The surface that this nanobody covers on human RPUSD3, a mitochondrial mRNA pseudouridine synthase, is a patchwork of helices, strands and loops. It mixes exposed hydrophobic side chains with polar groups and several lysines and arginines. All structures and binding effects described here are inferred by computation, and none has been measured.

Target sequence: LGVRPVPEDAGFGTEARHQRQPRGSCQRSGPLGDQPFAGLLPKNLSREELVDALRAAVVDRKGPLVTLNKPQGLPVTGKPGELTLFSVLPELSQSLGLREQELQVVRASGKESSGLVLLSSCPQTASRLQKYFTHARRAQRPTATYCAVTDGIPAASEGKIQAALKLEHIDGVNLTVPVKAPSRKDILEGVKKTLSHFRVVATGSGCALVQLQPLTVFSSQLQVHMVLQLCPVLGDHMYSARVGTVLGQRFLLPAENNKPQRQVLDEALLRRLHLTPSQAAQLPLHLHLHRLLLPGTRARDTPVELLAPLPPYFSRTLQCLGLRLQ

Starting nanobody: EVQLVESGGGLVKPGGSLRLSCAASGFTFSNYAMAWFRQAPGKEREFVSAISWSGSTTYADSVKGRFTISRDNAKNSLYLQMNSLRAEDTAVYYCAATPGYEDFYSSHEYDYWGQGTLVTVSS

A model of the two together, with the target as the first chain:
């Protein structure tokens, strides 16, 4: 594995080295023109261009393991014929000079987030690591740390978020919906209990830089967990509208407001980000899988840490808001 | 009370075809993603194919173009049509279900499993 060992305890107590960012400055819009967010995938990306982008996104190679920094908006799976991570793995393998072995996904985040993807050319290694991650989650020992920018500051500086979640099909879209007090019948209907830990790293301009560690697997759970904290993730155009504001107080809106709507940011925040409302409607999700802990090669070895640099748009937002990852 | 029961396995020559079925009961079938996994002797269980509740499909590269996954929500049934079978397709095939739609390629994230049905591809 290609990164330095870290303490065996994978909690929030250890901060890995992170990208340094200039203090207190924010580049004014102008140079971005109609495309204010650097580092996003092009809209009309060809298959060959996607393979090239993924090859350039490799951050570590060790033995059978290949680690990517996945761009925001790339689906992992999809319909036949769609460009997805799965769809281009053979070409990526060829591009990396691997034998004609199939690259397998060991761990990946969903379409809307960016950050670490772990691949393996060895099936035994993939299975071992998948089992390791599942056991760690079930033992409430986090191995994955996401970074997020939130609109709003959580009331507590750290804590746990528990929610029973269900997928619902609304207007042609799969949406994650919280369920209060789920019954045994609800569980058979597909409701799952979810859990994440969070820690506020920095605050500024009414926003927070938050570290999130999921301990369960469920579609969009971190986005919905932050909505339940009344602090939607910046760029969350699926769930942020569930949070309303009346007289400066935030509340969860009734269930009929579950339909996706483009996130609306207040005028002061738009000014600090140097964005028009039209540009804010195009904000990428600020949810990034920043750190993964892997088991050491020997039982007594310390865990190995993999890191993915923050995307340029994420770094710009931190700069504009005076937030730093410490 | 939750049950997934596979059928349709057997012995087939290379280049032949088989159709696997999985009958589901004890849960709301239409709310679940369904998948086929397989395990050859001495190997780890591997992903074959998945189908979402809305019918979107995904295939392992090794079976793409040869295998077709489908579901019938009225009959609570999952199917795998396997064509152009090869010796490397020999394995026990398992039906699996999960309400989650992320990481459905990982066997460790599925909630419910069948007992498996053996497929042997041999001359």

Residues are numbered sequentially along each chain, not by an antibody scheme. In the starting model, the binder's CDR1 lies against target L188, E189 and G190, while CDR2 reaches target T77, F86 and N174. CDR3 spreads over the target loop holding V217 and S219 and the target helix running through Q130 to R138. Each step mutates the best design so far, called the reference, which at first is the starting nanobody.

Step 1 combines M34->A in CDR1 with S56->T and T58->Y in CDR2. Of the old residues, only T58 touches the target steadily, resting on its T77 and F86. The modelled interaction gets much weaker. The mutant cannot be placed reliably on the target, so there are no new contacts to interpret, and no single mutation can be blamed.

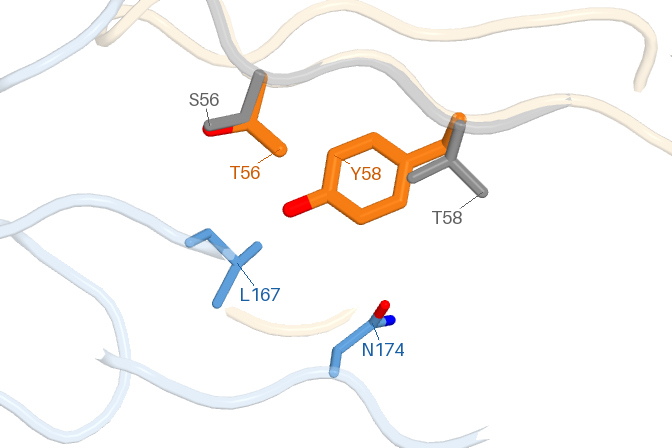
T58->Y and S56->T, with the old binder superimposed on the new pose, showing old side chains in gray, new ones in orange and target L167 and N174 in blue. The close-ups each come from a single predicted structure, whose polar contacts are dashed; some don't hold up in repeat predictions, and the text doesn't count them.

Step 2 joins M34->A and T58->Y to D103->T, which replaces a CDR3 aspartate lying against target V217. This set is predicted to destabilize the complex severely. Again no trustworthy pose emerges. Losing the acidic side chain may matter, but its effect cannot be separated from the other changes.

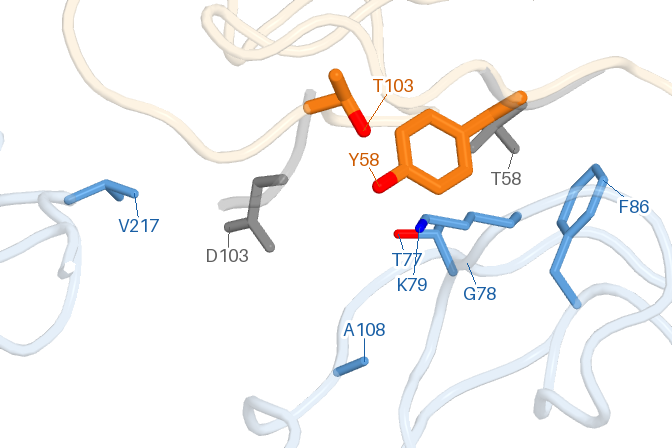
T58->Y and D103->T, with target T77, G78, K79, F86, A108 and V217.

Step 3 makes a single CDR3 mutation, Y101->H, where the tyrosine has no consistent partner on the target. The modelled interaction gets stronger, and this design becomes the reference. The histidine settles against target V217, while neighboring binder E102 loses its contact with target S219. The smaller ring probably fits beside this target loop more easily than tyrosine does.

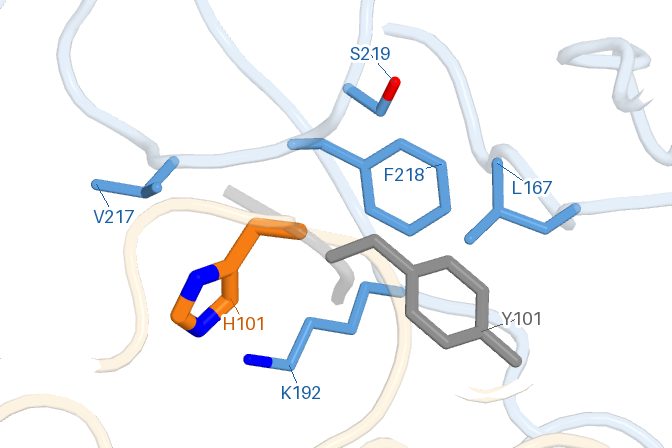
Y101->H, with target L167, K192, V217, F218 and S219.

Step 4 tries F27->Y in CDR1 and H108->Q in CDR3. Binder F27 only grazes target L188, whereas H108 lies on target K131 and T134 and hydrogen-bonds through its backbone to target R138. The pair is predicted to destabilize the complex and is dropped. The new tyrosine is just as peripheral as the phenylalanine. The glutamine touches target Q130, K131 and T134, but the bond to R138 disappears, as does one between binder E109 and target T134. These losses along the helix may outweigh gains elsewhere, including a salt bridge from binder E44 to target K131.

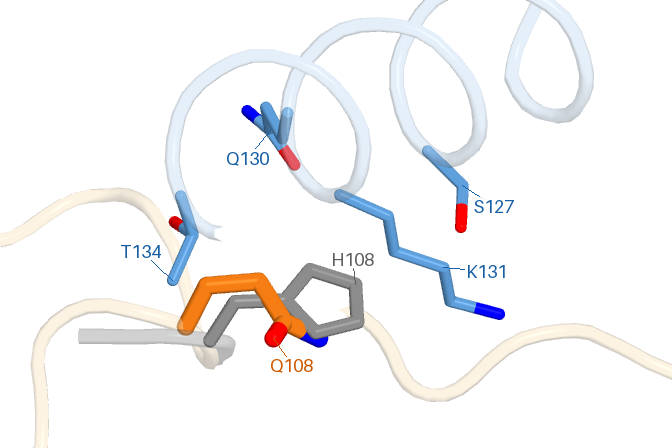
H108->Q, with target S127, Q130, K131 and T134.

Step 5 applies M34->A and T58->Y to the reference, which now carries H101. The methionine has no lasting target contact, and the threonine sits on target T77 and F86. The modelled interaction becomes slightly stronger, so both mutations are carried forward. Binder A34 stays out of the interface, while Y58 lies on target T77 and G78, perhaps because glycine leaves room for a flat ring. Elsewhere, binder F27 gains contact with target L188 and binder Y105 leaves target F86. The outcomes of steps 1 and 2 may therefore reflect their additional mutations or the tyrosine then at position 101.

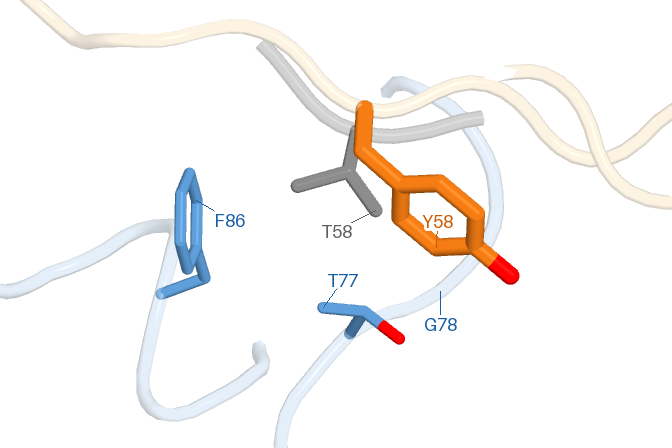
T58->Y, with target T77, G78 and F86.

In step 6, H101->Y comes with S107->G. The histidine rests on target V217, and the serine has no regular partner. The result is a far weaker modelled interaction, and the reference stands. The tyrosine merely brushes target L167 and S219, the glycine makes no steady contact, and binder G100 loses its backbone hydrogen bonds to target S219. A plausible reading is that the larger ring displaces the adjacent backbone, though glycine could also loosen CDR3.

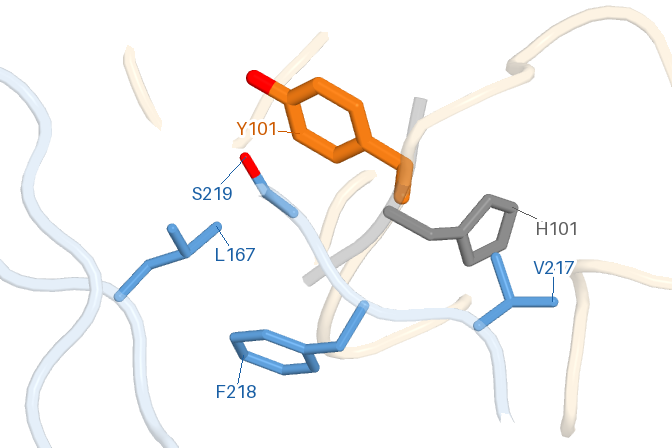
H101->Y, with target L167, V217, F218 and S219.

Step 7 changes the same two residues, this time as H101->Y and S107->P. A large destabilization of the complex is predicted. With no dependable pose, contacts cannot explain it. Proline restricts the backbone and might distort CDR3, but the tyrosine shared with step 6 is also a suspect.

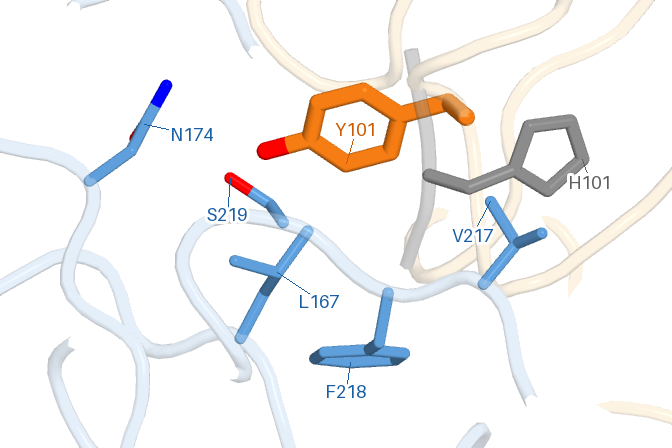
H101->Y, with target L167, N174, V217, F218 and S219.

Step 8 pairs H101->Y with E102->D, altering the histidine on target V217 and a glutamate that only skims target T77, K111 and S219. The modelled interaction weakens sharply. The aspartate remains marginal, and the tyrosine does reach target V217 and S219, yet binder G100 again loses a backbone hydrogen bond to S219. This suggests that touching the loop with a ring is not enough if the neighboring backbone fits less well.

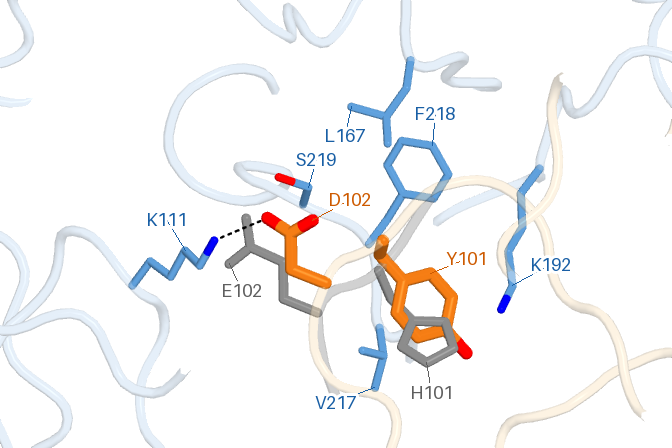
H101->Y and E102->D, with target K111, L167, K192, V217, F218 and S219.

Step 9 introduces D103->E and S106->D in CDR3. In the reference, binder D103 scarcely reaches target V217, and S106 lies against target Q130. Together the mutations are predicted to stabilize the complex, giving a new reference. Binder E103 now rests on V217, D106 keeps the contact with Q130, and binder F104 gains contacts with target T77 and F86. Glutamate's extra methylene probably supplies reach, and the added negative charge may suit a target helix bearing K131, R137 and R138, although no new salt bridge appears. The credit belongs to the pair.

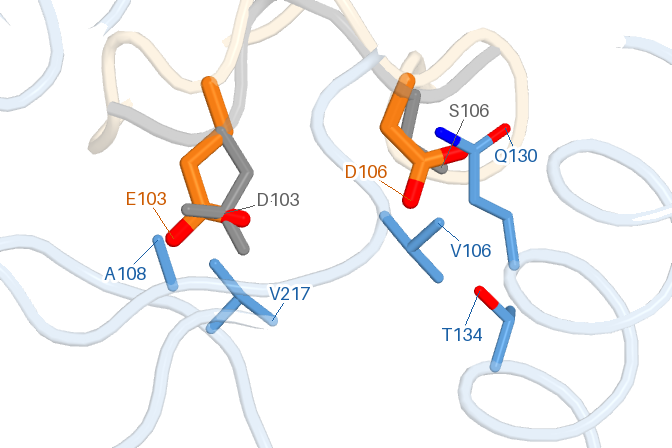
S106->D and D103->E, with target V106, A108, Q130, T134 and V217.

Step 10 tests H108->S alone, removing a ring that covers target Q130, K131 and T134. The modelled interaction is essentially unchanged, and the reference keeps its histidine. The serine hydrogen-bonds to target T134 and the backbone of Q130 but no longer touches K131. New polar bonds seem to compensate for the smaller contact surface.

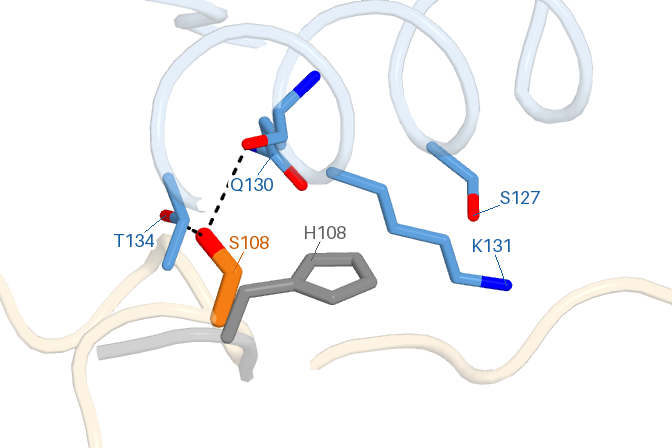
H108->S, with target S127, Q130, K131 and T134.

Step 11 makes H101->Y, E103->G and D106->S. The histidine and glutamate both lean on target V217, and the aspartate on target Q130. This combination weakens the modelled interaction and is set aside. The tyrosine and serine keep those partners, but the glycine has no side chain to offer V217. Binder G100 loses a hydrogen bond to target S219, binder F104 leaves target F86, and binder E109 leaves V217, which points to a generally poorer seating of CDR3.

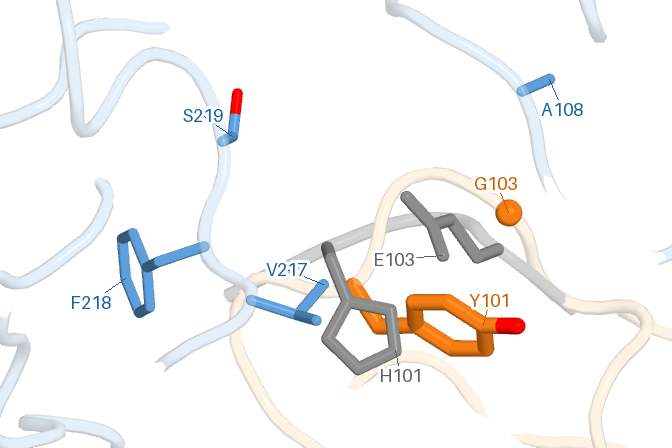
H101->Y and E103->G, with target A108, V217, F218 and S219.

Step 12 turns to S54->E in CDR2 and E102->D in CDR3. The serine makes only glancing contact with target N174, as does the glutamate with target T77 and S219. Predicted stability hardly moves, and neither mutation is kept. Binder E54 forms a hydrogen bond to N174, D102 stays on the fringe, and binder Y58 loses touch with target T77. An exposed hydrogen bond competes with water, which may be why this one brings no evident gain.

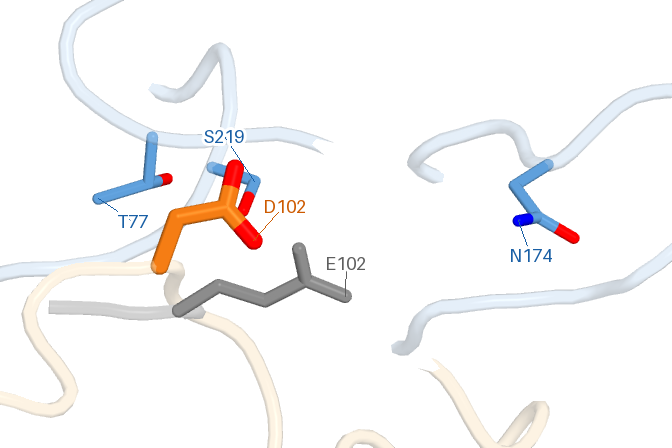
Binder E102->D, with target T77, N174 and S219.

Step 13 alters charges with D61->K in the framework and T98->E in CDR3. Binder D61 sits near the like-charged E102 of the target, and T98 lightly touches target K192. The modelled interaction gets neither appreciably stronger nor weaker, leaving the reference in place. The new lysine rests on target P90, and the new glutamate forms a salt bridge with K192. However, binder D111 gives up its own bridge to K192 and pairs with target R138, while binder P99 also loses K192. The gains may simply be offset by this reshuffling.

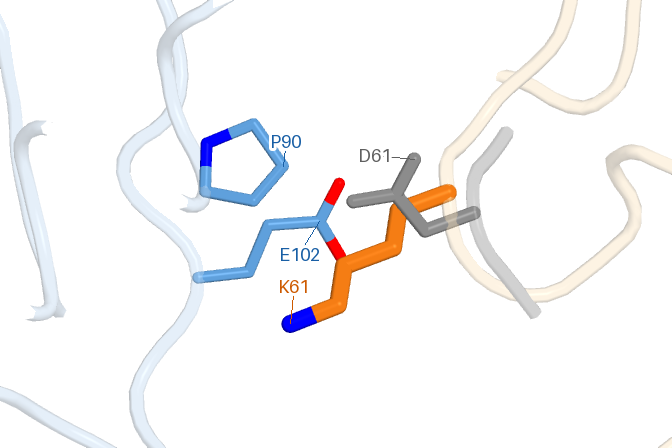
D61->K, with target P90 and E102.

Step 14 combines H101->Y, E103->L and D106->S, replacing the histidine and glutamate on target V217 and the aspartate on target Q130. These mutations are predicted to destabilize the complex greatly and are discarded. No reliable pose is available to show why. Leucine might seem a natural partner for valine, but alongside the other changes its own effect cannot be judged.

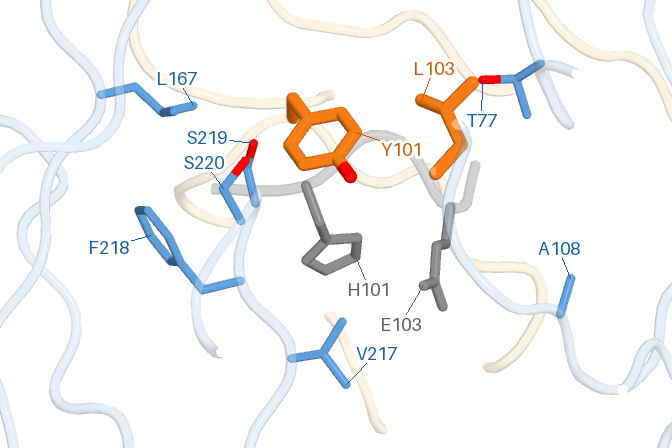
H101->Y and E103->L, with target T77, A108, L167 and V217 through S220.

The best design overall is the reference from step 9, carrying M34->A, T58->Y, Y101->H, D103->E and S106->D. Its modelled interaction is far stronger than that of the starting nanobody, and its interface is predicted with confidence.

Final sequence: EVQLVESGGGLVKPGGSLRLSCAASGFTFSNYAAAWFRQAPGKEREFVSAISWSGSTYYADSVKGRFTISRDNAKNSLYLQMNSLRAEDTAVYYCAATPGHEEFYDSHEYDYWGQGTLVTVSS

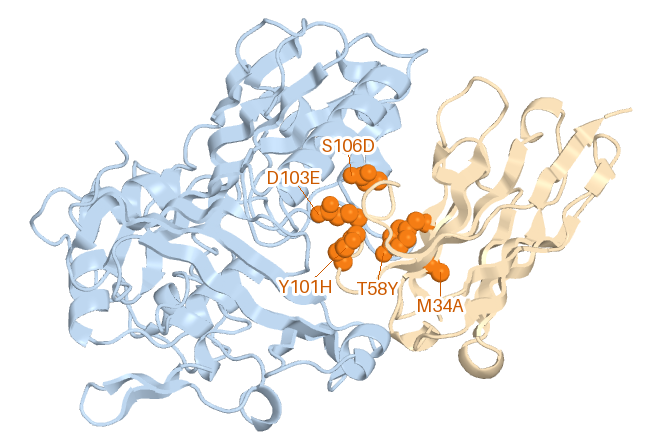
The whole final complex, with the target in pale blue, the binder in pale orange and side chains that differ from the start as orange spheres.

For this target, the predictions favor a CDR3 fitted closely to the V217 to S219 loop. Histidine at binder position 101 has the clearest support, with the adjacent G100 backbone hydrogen-bonded to target S219. Glutamate at 103, reaching target V217, and aspartate at 106, against target Q130, are favored as a pair. Tyrosine at 58 with alanine at 34 adds a slight predicted benefit. Along the target helix, binder position 108 accepts either histidine or serine.

Unchanged residues supply much of the remaining modelled interface. Binder E109 and D111 form salt bridges with target R137 and K192, respectively. The binder's aromatic W53, F104 and Y105 cover target patches around L167, F86 and V105, and CDR1 hydrogen-bonds to the target backbone from I187 to E189.

The predictions argue most consistently against tyrosine at binder position 101, since every design that restores it fares worse. Threonine, glycine or leucine at 103, glycine or proline at 107, and glutamine at 108 also call for caution, though each appears only alongside other mutations. Added polar contacts from positions 54 and 98 bring no clear predicted gain in the combinations tried, so the fit of CDR3 deserves priority.